# Reading a nanobody interface on Plasmodium berghei P47

The surface this nanobody covers lies on the 6-Cys domain of female gametocyte surface protein P47 from Plasmodium berghei. It takes in a tyrosine-rich strand, a neighbouring patch of histidine and lysine side chains, and a hydrophobic stretch that runs into a helix. All structures and binding effects here are computed, not measured, so they may be mistaken.

Target sequence: NIDGCDFTVPKGKGLYKNGFALSEINNDEEICTVHIGRGQNSNAAGLKCPYNLTPAHCFKHVLYEKKYKNGNNVFQTFLLDDVLRTVDIEYYYNAKLSAHIVGIPTIPEKSETVRCVCEHDGKKGIMELKISSSKN

Starting nanobody: EVQLVESGGGLVQPGGSLTLSCAASGSISSFDFIAWYRQAPGKKRELVAGIFSDGSTVYMDSVKGRFTISRDNAKNSVYLQMNSLRAEDTAVYYCAAFIIEGPVRDYWGQGTLVTVSS

This is the structural model for those sequences.
């Protein structure tokens, strides 16, 4: 299995290595963290969310922290291409499976963290995609 | 290949209004999502407003209540009505359209400049 978050099935059972059924979480939300990039097992990640997905076209669009000088940072929707700035990013969507895949053949010079949120019945699964660069 | 052409940009005073238009060379009914983005110098391009194939819309927080996205399938056009404009709205505005089926495909206009200045 590739790394990724499947929010439809119990942990360890899904299309991707990570994730959890949204009905399993105790709080209103829980984070599914996936690491890709240099030094990681993969340059690709998946997300399965047949529910409300924000942004709807993750990974082409992602939530990314926009930093303000007053310290009131907010997440807004950006193109992942623009966040990473260096890339031939490959995006794929399988509508039958509600499965999204991103491939990042060229790892960026700076590490970045982006999010997509899967919501159903008041519960949120937050996919946090950490894209690691080497600091050598 | 679908071409998108923006128009309607210009210079406007704070508090003023502009309507941006995005004309497509083909049918817009086949796109899953059509949206306006903006980019100020030195900034990342950000989503301003979008309209889905089912007619639902999304807006960035800072433009809610001031901007309205709409579409006219018969004219193959998408519009952004911008009211109560502020200096922070100054940017090049781009129209983009997306097809989400297997490999994701996106089509972009050339951009139209909006300057909000007294």
């Amino acid at each position: 299995n590739i790394d990724g978050c499947d929010f439809t099935v119990p942990k360890g059972k899904g299309l991707y290595k990570n994730g959890f059924a949204l009905s399993e979480i105790n709080n209103d939300e829980e984070i599914c963290t996936v690491h890709i990039g240099r030094g990681q097992n993969s340059n690709a990640a998946g997300l399965k969310c047949p529910y409300n997905l924000t942004p709807a076209h993750c990974f082409k669009h992602v939530l990314y922290e926009k930093k303000y000088k007053n310290g009131n940072n907010v997440f807004q929707t950006f193109l992942l291409d623009d966040v990473l700035r260096t890339v031939d990013i490959e995006y794929y969507y399988n509508a039958k499976l509600s499965a999204h895949i991103v491939g990042i053949p060229t790892i960026p010079e700076k590490s970045e963290t982006v999010r997509c949120v899967c919501e159903h019945d008041g519960k949120k699964g937050i996919m946090e995609l950490k894209i690691s660069s080497s600091k050598n | 290949e679908v071409q998108l052409v923006e128009s309607g940009g210009g210079l406007v005073q704070p508090g003023g209004s502009l309507t941006l238009s995005c004309a497509a060379s083909g049918s817009i009914s086949s796109f899953d999502f059509i949206a306006w983005y903006r980019q100020a110098p030195g900034k990342k391009r950000e989503l301003v407003a979008g309209i889905f194939s089912d007619g639902s819309t999304v807006y960035m927080d800072s433009v809610k209540g001031r901007f309205t996205i709409s579409r006219d399938n018969a004219k193959n056009s998408v519009y952004l009505q911008m009211n109560s404009l502020r200096a922070e709205d100054t940017a090049v505005y781009y129209c983009a359209a997306f097809i989400i089926e297997g490999p994701v495909r996106d089509y972009w206009g050339q951009g139209t400049l909006v300057t909000v200045s007294s």

Numbering is sequential along each chain and follows no antibody scheme. Each mutant is made from, and compared with, the working design, meaning the best one so far.

## CDR3 and the tyrosine-rich strand

First, G102I: predicted binding goes down sharply. G102 in the binder's CDR3 makes a backbone-to-backbone hydrogen bond with target Y93, and with isoleucine there the complex cannot be placed reliably. Glycine takes little room and allows unusual backbone angles, so a branched side chain plausibly spoils this close pairing.

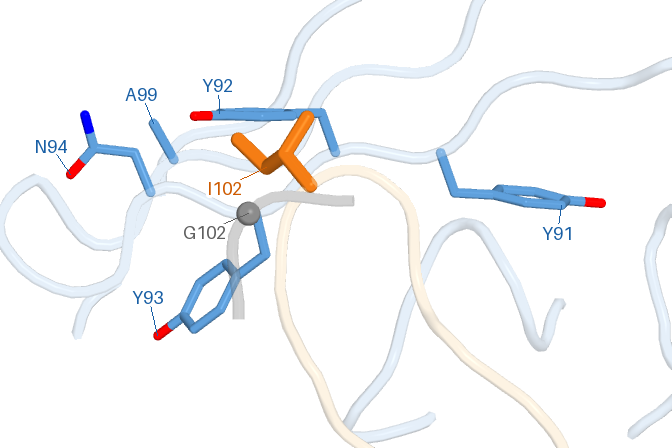
G102I is laid onto the earlier design's pose near target Y91, Y92, Y93 and N94, with the old residue gray, the new one orange and the target's residues blue. Throughout, dashed lines are the polar contacts of just the one model drawn; the text follows the consensus of the predictions, so the two can differ.

With D106F, modelled binding deteriorates badly relative to the working design. The CDR3 aspartate rests against target K60 and forms a salt bridge with it, while the mutant has no dependable pose. Phenylalanine cannot balance the lysine's charge, which is a likely reason.

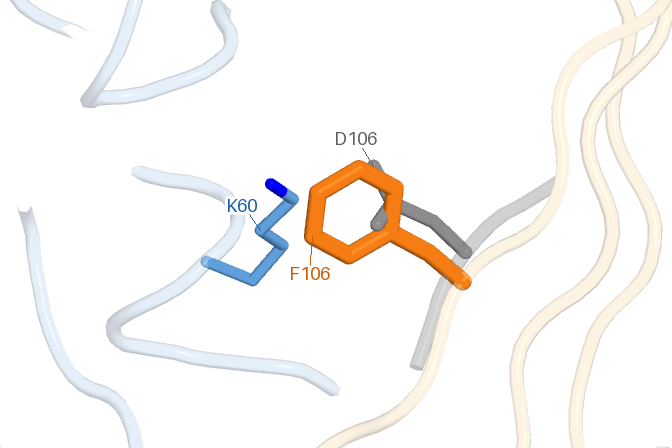
D106F is shown beside target K60.

Carrying F98M and I100F together, the nanobody is predicted to be a stronger binder, and both replacements enter the working design. In CDR3, F98 touches target K60, H61 and L79, and methionine keeps K60 and H61. Position 100 stays against target H57 but trades target Y93 for K60, while binder F33 loses its contact with H57. A flexible methionine beside a new aromatic ring may fit this patch better, though neither replacement can be credited alone.

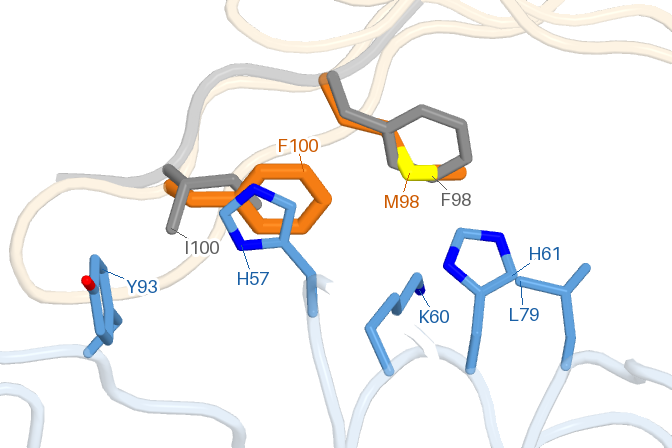
F98M and I100F are shown with target H57, K60, H61, L79 and Y93.

For G102W, expected binding drops steeply. The glycine's backbone hydrogen bond to target Y93 again gives way to an uncertain pose. Tryptophan and isoleucine have very different shapes, so their shared result suggests a need for glycine's small size or flexibility.

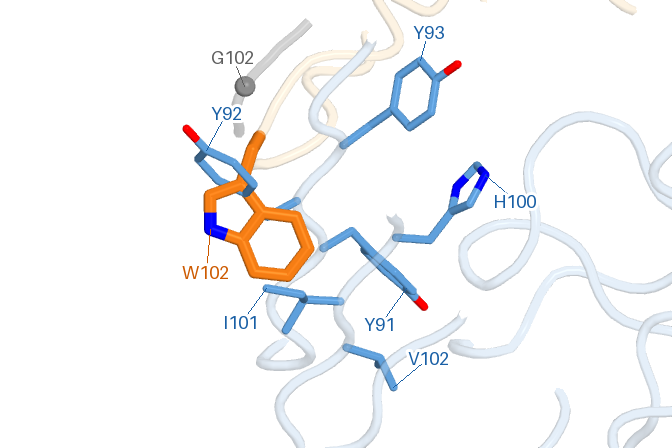
G102W is laid onto the earlier design's pose near target Y91, Y92, Y93, H100, I101 and V102.

Relative to the working design, F100K makes computed binding far worse. The phenylalanine lies against target H57 and K60, whereas the lysine mutant settles into no convincing arrangement. Losing the ring and placing a positive charge beside the target's lysine could both contribute.

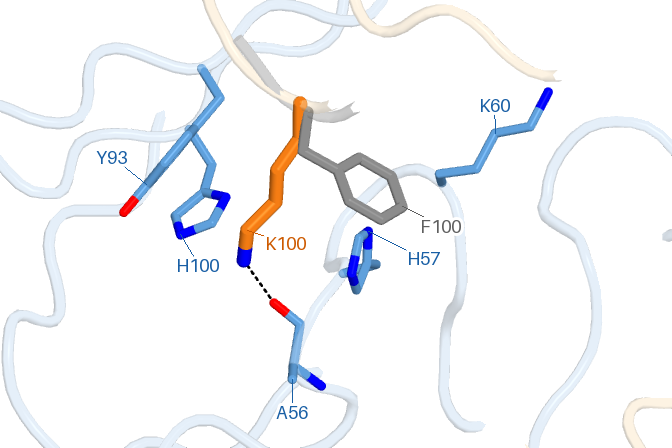
F100K is shown with target A56, H57, K60, Y93 and H100.

With P103K, the nanobody is expected to bind more strongly, and the replacement is kept. Proline and lysine both lean on target Y92, so the contacts do not explain the gain. Lysine's long side chain may lie favourably along the aromatic ring, or removing proline may relax CDR3.

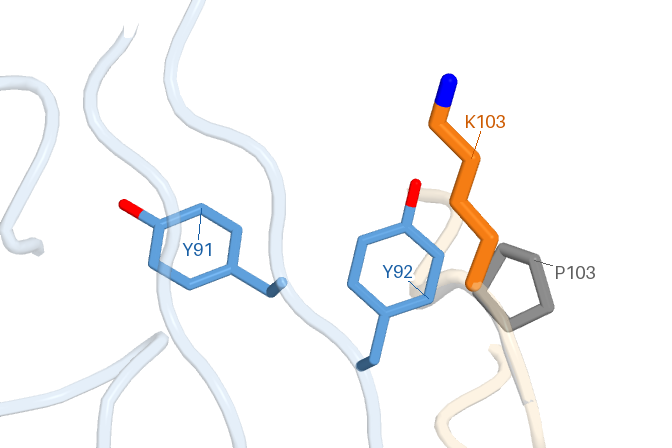
P103K is shown beside target Y91 and Y92.

## CDR2 and the side chains flanking CDR3's contacts

On to F52E: predicted binding goes up, and the glutamate joins the working design. In CDR2, phenylalanine touches only target A56 at this stage. Glutamate instead sits against target H57 and hydrogen bonds to it, and a carboxylate is a natural partner for a histidine ring, which may account for the gain. Nearby, binder F33 regains target H57 and binder M98 loses target H61.

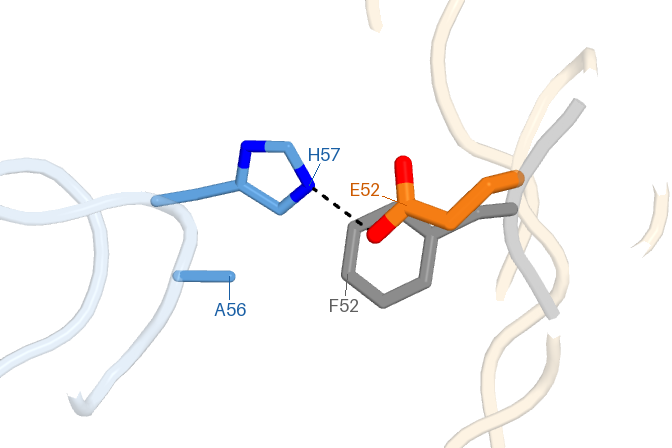
F52E is shown with target A56 and H57.

After I99T, modelled binding is essentially unchanged, so isoleucine stays. Neither residue makes a lasting contact with the target, although this CDR3 position lies between two that do. Binder K44 picks up target V83 and binder F100 loses target K60, with no evident net effect.

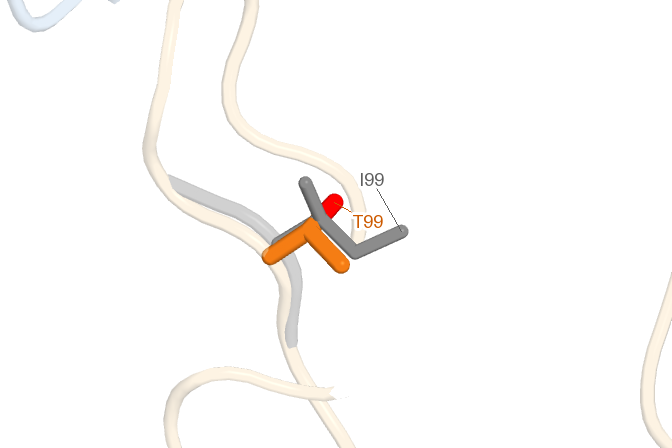
I99T is shown with no target residue close enough to draw.

Carrying R105K, the nanobody is predicted to bind much like the working design, which keeps its arginine. Neither side chain at this CDR3 position engages the target consistently, and the positive charge is preserved, so there is probably little to disturb.

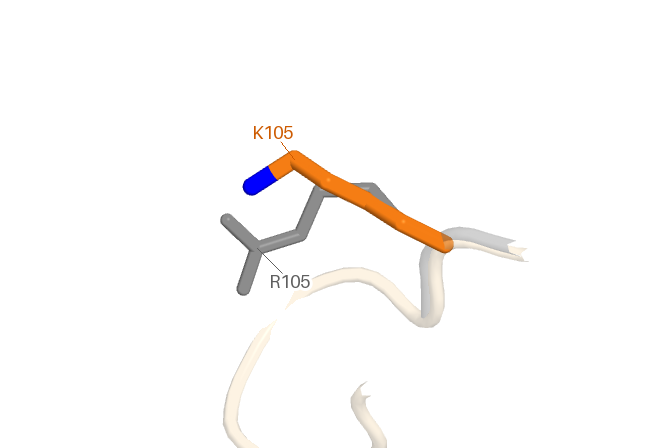
R105K is shown without target residues, as none lies near enough.

For E52T, computed binding goes down. The glutamate's hydrogen bond and packing with target H57 shrink to a glancing touch, suggesting that threonine is too short to do the same job. In the framework, binder K44 also loses target D82, and binder K43 moves away from the like charge of target K66.

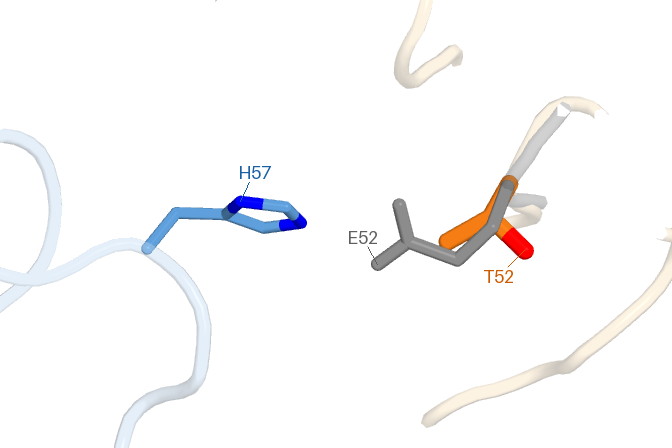
E52T is shown beside target H57.

## CDR1 and CDR3 around the histidine and lysine patch

With F33I, predicted binding weakens relative to the working design. The CDR1 phenylalanine spans target H57 and H61, but isoleucine reaches only H57. Contacts also shift elsewhere, including a new backbone hydrogen bond from binder L47 to target T77. Hydrophobicity alone seems insufficient here, perhaps because it takes a broad ring to cover both histidines.

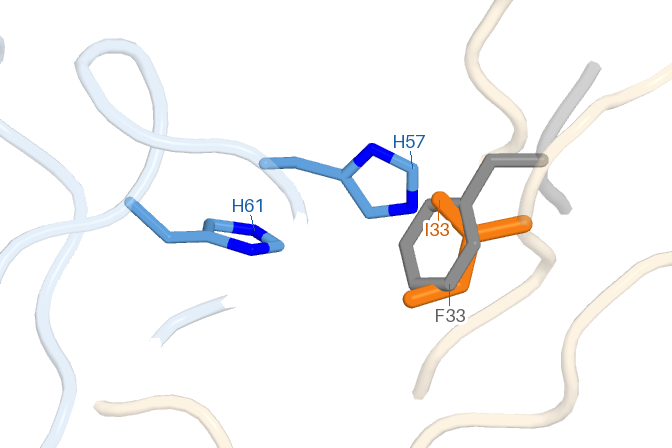
F33I is shown with target H57 and H61.

The F33T mutant is expected to be a weaker binder than the working design. Threonine hydrogen bonds to target H57 but gives up the ring's packing against both histidines, and binder K44 loses target D82. Both smaller residues miss target H61, which supports the idea that coverage matters more here than an added hydrogen bond.

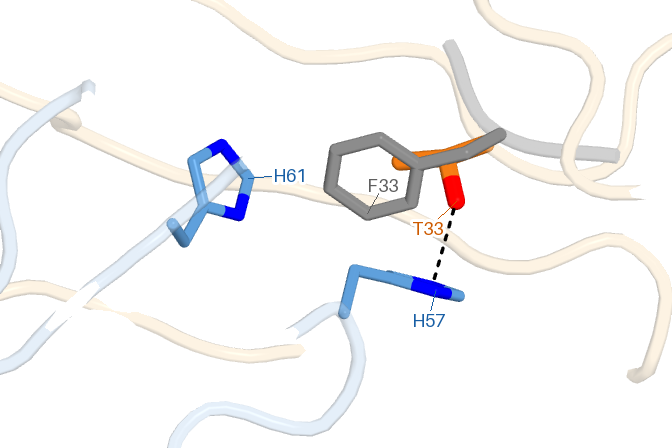
F33T is shown with target H57 and H61.

Next, M98Q: modelled binding falls. Methionine nestles against target K60, while glutamine only grazes K60 and H61. Binder E46 gains a salt bridge with target K66, among other framework shifts, without rescuing the result. The two side chains are similar in length, so the polar amide is probably a poorer match for the lysine's hydrocarbon stem.

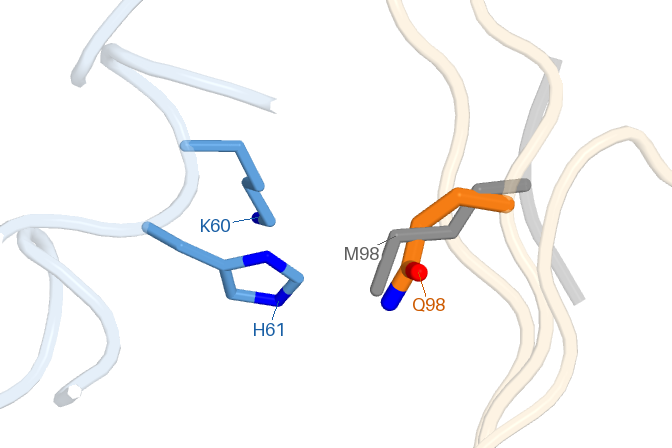
M98Q is shown with target K60 and H61.

With F100Y, computed binding holds about level, and phenylalanine is retained. The ring stays on target H57 while its other partner changes from target K60 to Y93. Elsewhere, binder V104 gains target Y92, binder R45 gains a backbone hydrogen bond to target D82, and binder E101 loses its bond to target A95. Either aromatic ring appears to suit this site.

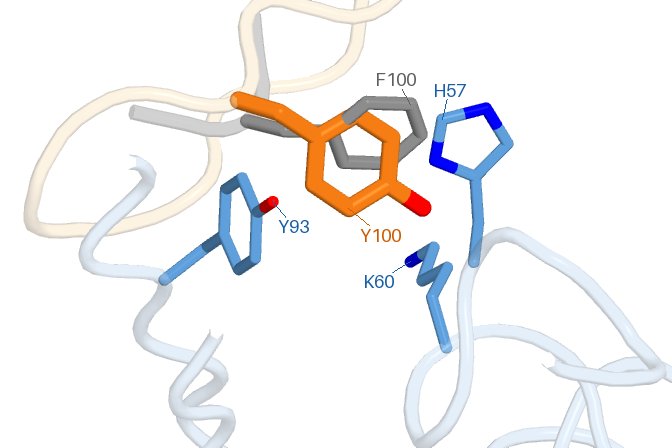
F100Y is shown with target H57, K60 and Y93.

Carrying E52A and D106E, the nanobody is predicted to be a far weaker binder. Alanine loses both the hydrogen bond and the packing with target H57. The longer acid at 106 keeps the salt bridge to target K60, but no longer rests against that residue and comes near the like charge of target D81. Either replacement could be costly, and this mutant cannot separate them.

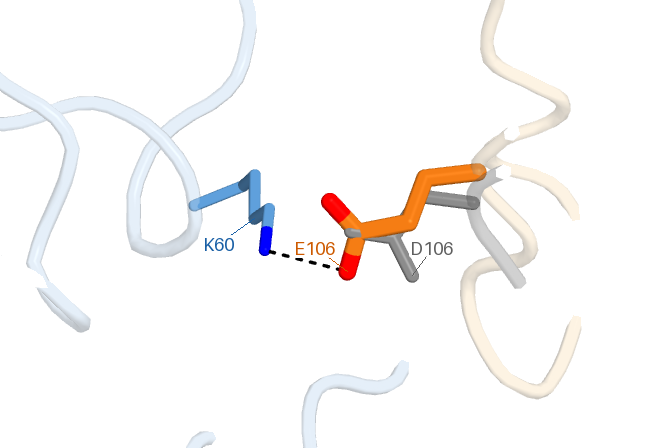
D106E is shown beside target K60.

For E101D, expected binding stays put, and the working design keeps glutamate. Binder E101 hydrogen bonds to the backbone of target A95, whereas the shorter aspartate merely brushes target Y93. That hydrogen bond therefore seems to contribute little.

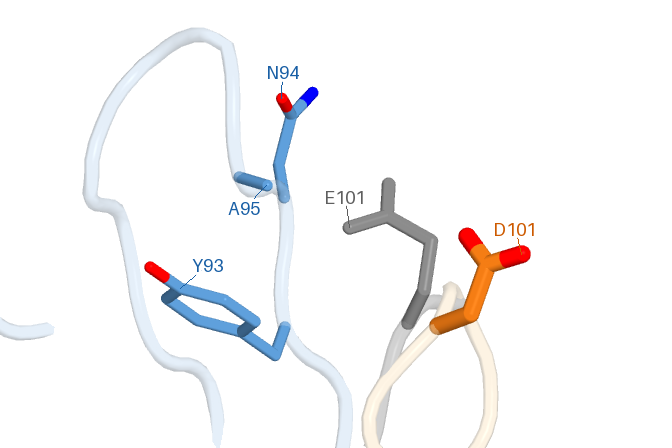
E101D is shown with target Y93, N94 and A95.

## The interface as a whole

The best design carries F52E, F98M, I100F and P103K, and its predicted binding is far better than that of the starting nanobody, with a confidently modelled interface.

Final sequence: EVQLVESGGGLVQPGGSLTLSCAASGSISSFDFIAWYRQAPGKKRELVAGIESDGSTVYMDSVKGRFTISRDNAKNSVYLQMNSLRAEDTAVYYCAAMIFEGKVRDYWGQGTLVTVSS

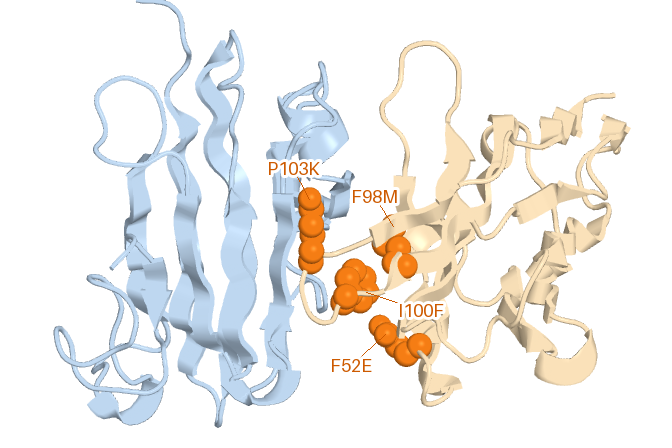
The whole final complex is shown with the target pale blue, the binder pale orange and the side chains that differ from the start as orange spheres.

The predictions favor a CDR3 that pairs its backbone with the target's tyrosine-rich strand, through binder G102 to target Y93 and binder V104 to target Y91. Between them, lysine does better than proline against target Y92.

Around target H57, K60 and H61, they favor a mix of packing and well-placed acids on the binder: phenylalanine at 33, methionine at 98, phenylalanine or tyrosine at 100, glutamate at 52 and aspartate at 106. The framework completes the modelled interface, with binder Y37 on target H61 and L79, binder W108 on target L79, and binder R45 salt-bridged to target D82, though no mutant tests these positions.

The largest predicted losses come from bulk at binder position 102, lysine at 100, phenylalanine at 106, and the E52A and D106E pair. Smaller side chains at 33, threonine at 52 and glutamine at 98 are also best avoided. Positions 99, 101 and 105 tolerate the modest replacements tried, with no predicted gain.